Side-chain swaps in a minibinder against an SRPBCC domain-containing protein

The surface that the binder covers on its target, an SRPBCC domain-containing protein, is formed by helices, neighbouring loops and a small part of a strand. It presents a mixture of nonpolar, polar and charged residues.

Target sequence: MFEAVNWPQAMVPSRSPIHFTNELEVAASPETVWSLLVDPEAWPSFYPGVEHVQLLDGHDSLRLGTRFETNLAGQDVFASVQEFEPMTRIAWGGYPKAAEASKAYHAWIITPTPNGCHLWTEETMQGPFWIELAKNAPDAFWRTHEQLLAALAKIATERGDRSGASGPVAR

Starting minibinder, 65 residues: MSDKELVVEVERAGRRDRRDRDRNGRYRDITVRIRYGDRLYVYENDDEDLAALVISFMTFYLLFN

This is the structural model for those sequences.
């Protein structure tokens, strides 16, 4: 049984017209996956449609309360980190700049496994822009996040192989 | 990797046909049609920034499958 997401009351699934989950077993450590999630410079290499991320508070990585802006699919999205438990949980809430009433909350849970970790991501969305988009492309959010997980897992595994190269053979 | 063509069409109500214009003279009814293969998506918006968001996100999600 996986631990549940700690939803803000306003963004719980029961109040959200759009809600989806994605998960994947990853052959990389929780530390490696975490390092990618909190590193804005890494996001373009695995996050579909993200071309750049800018932290608004002068920090060089995500932490609790970090406000950030990402260019997603050619559009500005504002977000802030609302949950932050290193190597275990991170979540952010945000909205497109052009549609401030349309909110999203995106949560991640990392759980150690014998061969790496289990990665869970879950998102709720509310507001007229997201609802309209989902009516016209109902599976697109889920499919995009399957690609996100696959790309993240690939890079995390590649990084983990380099870290694991410190074993007896790699000296 | 679809062979299908993505076509985006934007129609704005004529200036003389709109009752309400914003302070910049822009009309408020914008129709966006996004065609991909046999599928047609239609959005009606009253904000150019929101119309741009719809075009960007919808075309991205359709092409990304």
């Amino acid at each position: 049984m996986f631990e549940a997401v700690n939803w803000p009351q306003a963004m719980v699934p029961s109040r959200s017209p759009i809600h989806f989950t994605n998960e994947l077993e990853v052959a990389a450590s929780p530390e490696t996956v975490w390092s990618l999630l909190v590193d804005p410079e890494a996001w373009p290499s695995f996050y579909p449609g993200v071309e750049h991320v800018q932290l608004l508070d002068g920090h060089d990585s995500l932490r609790l309360g970090t406000r950030f802006e990402t260019n997603l699919a050619g559009q500005d999205v504002f977000a802030s980190v609302q949950e932050f438990e290193p190597m275990t949980r991170i979540a952010w809430g945000g909205y497109p700049k052009a549609a401030e009433a349309s909110k999203a909350y995106h949560a991640w849970i990392i759980t150690p496994t014998p061969n790496g970790c289990h990665l869970w991501t879950e998102e709720t969305m509310q507001g007229p822009f997201w609802i309209e988009l989902a009516k016209n492309a109902p599976d697109a959010f889920w499919r995009t996040h399957e690609q996100l997980l696959a790309a993240l897992a690939k890079i995390a595994t590649e990084r983990g192989d380099r870290s694991g190269a410190s074993g007896p053979v790699a000296r | 990797m679809s062979d299908k063509e993505l076509v985006v069409e934007v129609e704005r109500a004529g200036r003389r046909d709109r009752r309400d214009r914003d302070r910049n003279g822009r009309y408020r009814d914008i129709t966006v049609r996004i065609r991909y293969g046999d599928r047609l998506y239609v959005y009606e918006n009253d904000d150019e920034d929101l119309a741009a968001l719809v075009i960007s996100f919808m075309t991205f999600y359709l092409l990304f499958n």

All structures and binding outcomes described here come from computation, with no experimental measurement behind them. Each candidate is made from the current lead and compared with it. The first lead is the starting design, which cannot be placed on the target with confidence. Swaps always refer to binder residues.

Candidate 1. The predicted effect of L53I with N65H on binding is detrimental. Neither this candidate nor the lead has a reliable pose, so contacts cannot explain the loss. Isoleucine suits the helix at position 53 less well than leucine, but the loop swap at 65 could also be responsible.

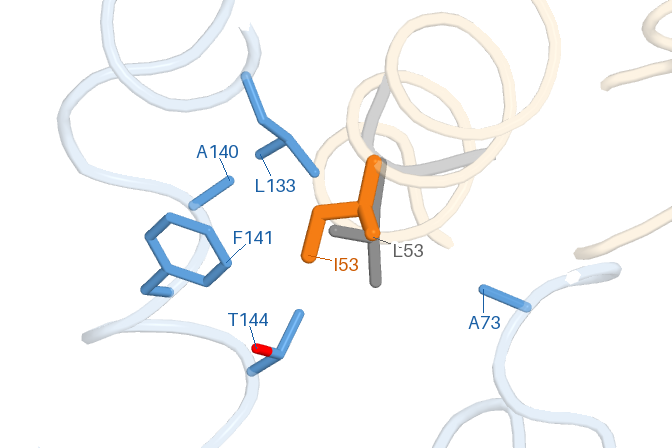
L53I near target A73, L133, A140, F141 and T144, with the earlier binder laid onto the new pose (old side chain gray, new one orange, target residues blue). Each close-up shows one of several predicted models, with close polar atoms joined by dashes; the text goes by what most predictions agree on, which may be fewer bonds.

Candidate 2. The Y61F variant and the current lead are expected to bind about equally. This helix position keeps its aromatic ring and loses only a hydroxyl, which seems dispensable here. Placement on the target stays uncertain, and the swap is not kept.

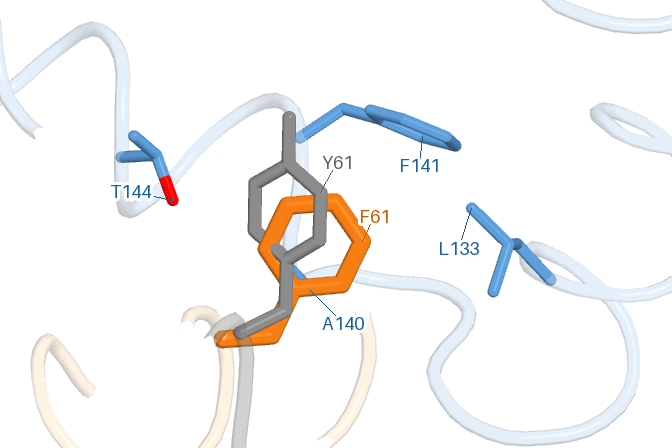
Y61F with target L133, A140, F141 and T144.

Candidate 3. After R39K and Y43K, the modelled interface is plausibly less stable. Both swaps lie in the third strand: one preserves a positive charge, while the other replaces a ring with a flexible, charged chain. The second is chemically more drastic, but no dependable pose shows which matters.

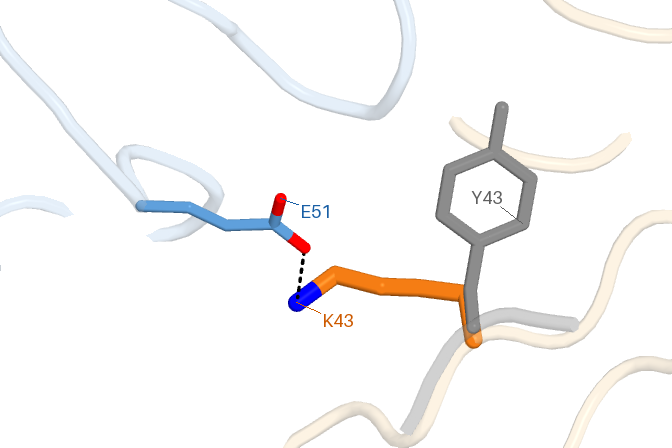
Y43K near target E51, with the earlier binder laid onto the new pose.

Candidate 4. With Y41R and Y43N, predicted affinity is reduced. Two aromatic residues of the third strand become charged or polar, possibly removing surface that could be buried against the target. The binding geometry remains unresolved, and the starting design stays the lead.

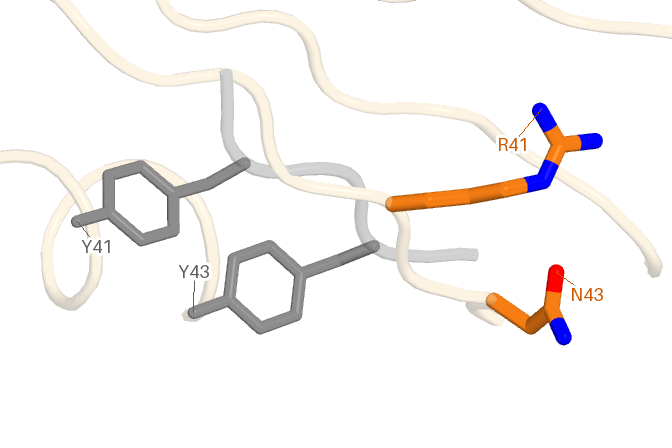
Y41R and Y43N, with the earlier binder laid onto the new pose and no target residue close enough to draw.

Candidate 5. For D49E, computed affinity is essentially flat. The helix side chain grows by a methylene group and keeps its negative charge. This conservative swap does not settle the binder's position and is not carried forward.

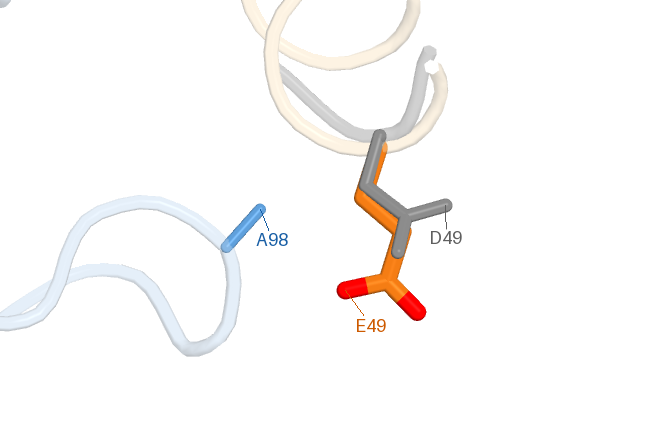
D49E with target A98.

Candidate 6. The outcome of D49N with Y61S is a predicted loss of target engagement. The helix gives up both a negative charge and a bulky side chain, and there is still no trustworthy pose. Either may matter, since the neutral swaps D49E and Y61F preserve those properties.

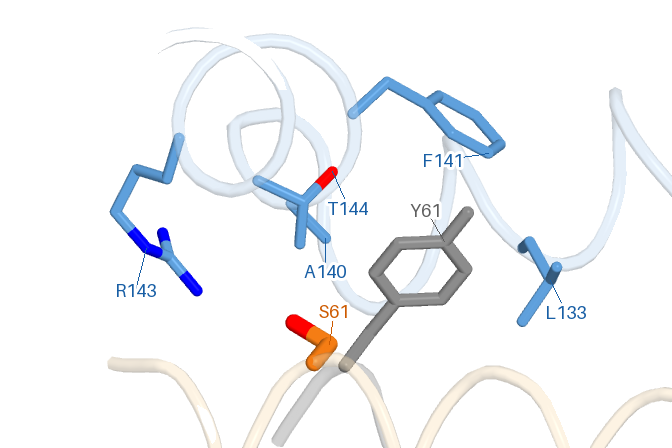
Y61S with target L133, A140, F141, R143 and T144.

Candidate 7. The effect of Y61I on predicted binding is about neutral. Contacts remain undefined, but together with Y61F this suggests that the helix accepts a sizeable hydrophobic residue here, aromatic or otherwise. The lead retains Y61.

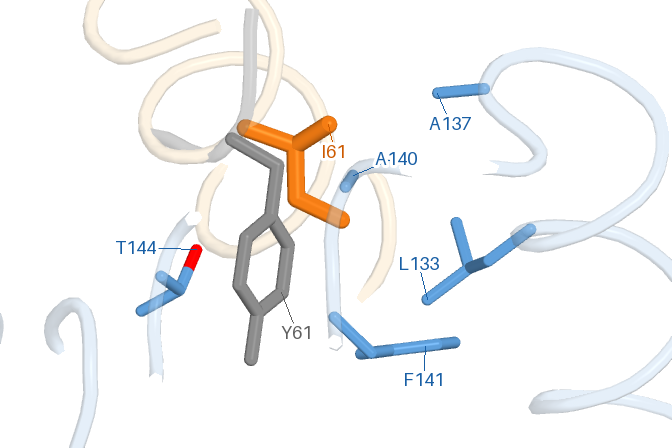
Y61I with target L133, A137, A140, F141 and T144.

Candidate 8. The variant carrying Y41T and F57H is expected to bind more weakly than the current lead. The third strand loses a ring, and a ring on the helix becomes more polar. Reduced hydrophobic surface is a possible cause, although neither swap is isolated and neither design docks convincingly.

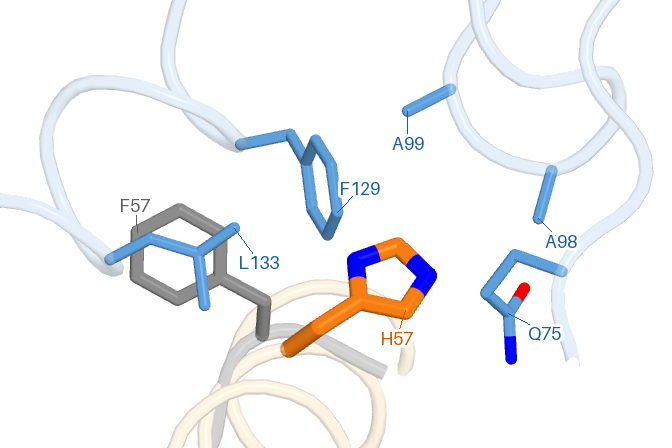
F57H near target Q75, A98, A99, F129 and L133, with the earlier binder laid onto the new pose.

Candidate 9. After Y43F and N65Q, the modelled interface is plausibly more stable. A well-defined pose emerges, with binder F43 on the third strand resting against target E132, L133 and N136. Binder Q65, in a loop, makes no lasting contact. Removing the hydroxyl may let the ring settle against the target helix without burying a polar group, although Y43F is not tested alone. Both swaps enter the new lead.

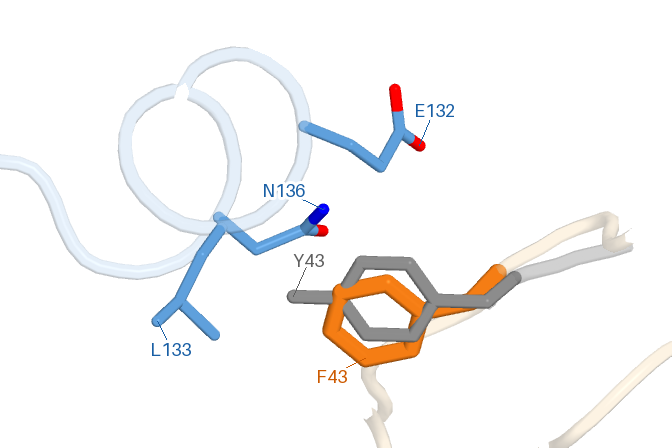
Y43F with target E132, L133 and N136.

Candidate 10. With L53S, predicted affinity is reduced. In the current lead, helix residue L53 lies against target Q75, P96, A98 and F129; with serine, the pose becomes uncertain again. Serine is probably too small and polar to cover this largely nonpolar patch.

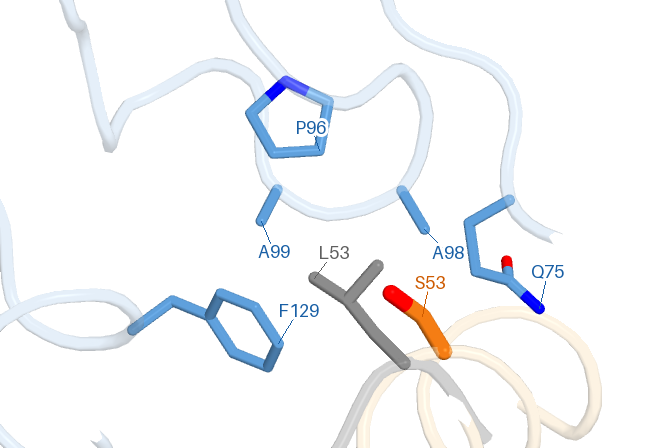
L53S with target Q75, P96, A98, A99 and F129.

Candidate 11. For R18E with L53S, computed affinity is sharply down. The same leucine packing is removed, and the binder again lacks a reliable placement. The larger loss than with L53S alone suggests an added cost from reversing the charge at 18. Contacts do not explain that cost, since binder R18 sits in a loop with no steady hold on the target.

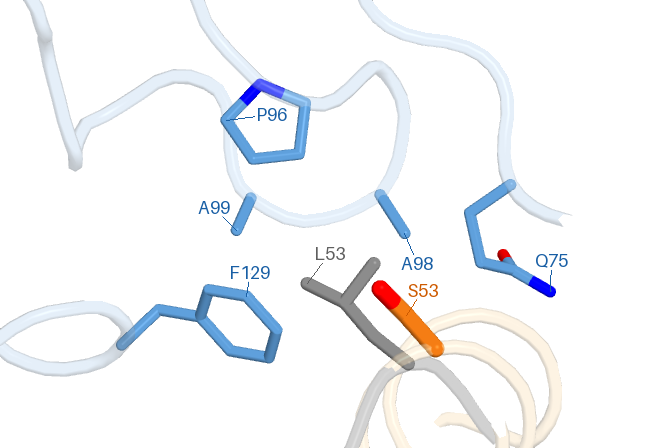
L53S, from the paired swaps, with target Q75, P96, A98, A99 and F129.

Candidate 12. The outcome of D46I with F60W is a large predicted improvement in engagement. On the third strand, D46 has no stable partner, whereas I46 leans on target E132, plausibly replacing an unfavorable approach of like charges with packing. On the helix, F60 meets target P48, G49 and A73, while the larger W60 spans P48, A73, G74 and T144. Elsewhere, binder Y41 gains target A137, binder L50 gains target E132, and binder S56 forms a hydrogen bond to the backbone of target G74. Binder L53 gives up its packing against target Q75, P96 and A98. The benefit cannot be assigned to either swap alone, and both pass into the new lead.

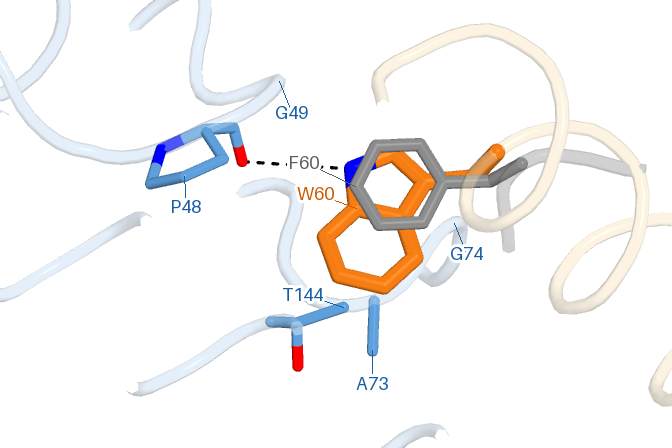
F60W with target P48, G49, A73, G74 and T144.

Candidate 13. The variant with V42T and S56R is expected to bind about as well as the current lead. Strand residue 42 keeps the hydrogen bond from its backbone to target N136, and helix residue 56 still bonds to the backbone of target G74. The tolerance probably arises because the first bond does not use the binder's side chain, while arginine can substitute for serine as a donor in the second. Neither swap is kept.

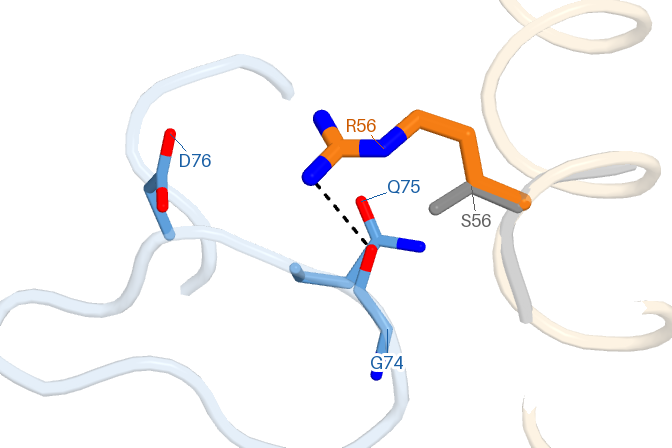
S56R with target G74, Q75 and D76.

Candidate 14. After F64L, the modelled interface is plausibly more stable. At the end of the binder helix, F64 only grazes target Q147, whereas L64 sits against target P48. The smaller aliphatic side chain appears to find a better nonpolar partner in the proline ring. This candidate becomes the lead.

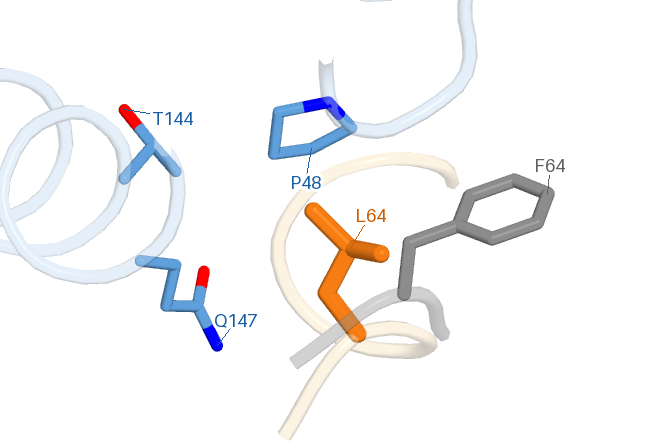
F64L with target P48, T144 and Q147.

Candidate 15. With L50Y, predicted affinity is reduced. Helix residue L50 contacts target F129 and E132; tyrosine keeps F129 but exchanges E132 for P128. The backbone of binder L64 gains a hydrogen bond to target Q147, yet binder V42 loses its bond to target N136 and binder F57 leaves target F129. The bulkier ring seems to shift the binder at the expense of established contacts.

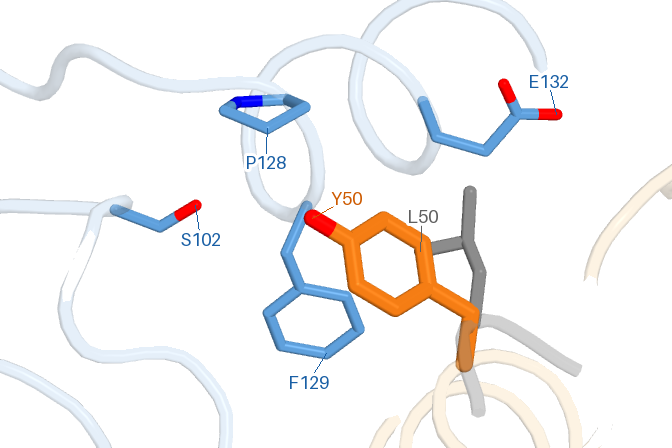
L50Y with target S102, P128, F129 and E132.

Candidate 16. For L50G, computed affinity falls steeply. Leucine's packing against target F129 and E132 dwindles to a faint touch on F129. Binder I46 loses target E132, and binder Y41 moves from target A137 to N136. Binder L53 trades its backbone hydrogen bond to target Q75 for packing, while binder D49 picks up target A98. Glycine probably leaves a gap and loosens the helix, which the new contacts do not offset.

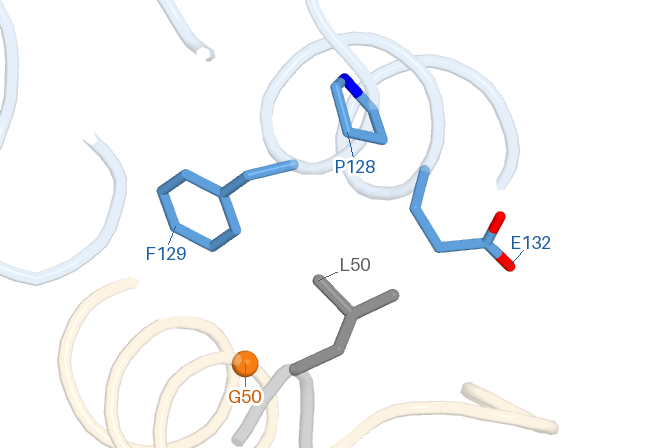
L50G with target P128, F129 and E132.

Candidate 17. The outcome of F57L with L64P is a large predicted loss of engagement. In the lead's helix, F57 nestles among target A73, F129, L133, A140 and F141, and L64 covers target P48. After the swaps, no reliable pose remains. Leucine may underfill the hydrophobic pocket and proline may distort the helix end, but their effects cannot be separated.

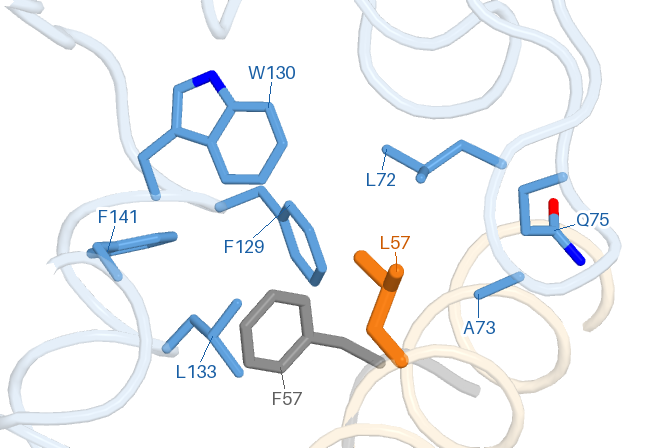
F57L with target L72, A73, Q75, F129, W130, L133 and F141.

The best design overall is candidate 14, which carries Y43F, D46I, F60W, F64L and N65Q. It has a confidently modelled interface and is predicted to bind far better than the start.

Final sequence: MSDKELVVEVERAGRRDRRDRDRNGRYRDITVRIRYGDRLYVFENIDEDLAALVISFMTWYLLLQ

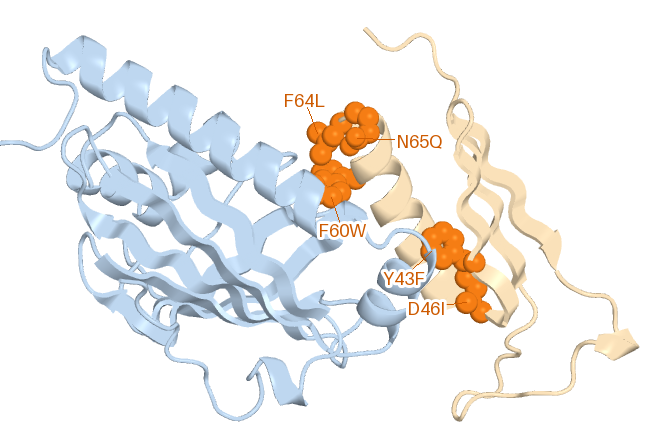
The final complex, with the target pale blue, the binder pale orange and side chains that differ from the start as orange spheres.

The predictions favor a binder that presents a hydrophobic face built from a helix and an adjacent strand. On the strand, they favor phenylalanine at 43 against target E132, L133 and N136, and isoleucine at 46 beside target E132, although each arrives with another swap. Binder Y41 covers target A137, and the backbone at 42 bonds to target N136.

On the helix, the preferred pattern has leucines at 50 and 53 against target F129, phenylalanine at 57 in the hydrophobic pocket, tryptophan at 60 across target A73, G74 and T144, and leucine at 64 on target P48. Binder V54, M58 and Y61 complete the face. Fit appears to matter more than bulk, since leucine outperforms tyrosine and glycine at 50 and phenylalanine at 64. Positions 42 and 56 tolerate swaps that preserve their hydrogen bonds.

The predictions disfavor serine at 53 and, on the less direct evidence of paired swaps, polar replacements for the rings at 41, 43, 57 and 61, a charge reversal at 18, and a smaller residue at 57 combined with proline at 64.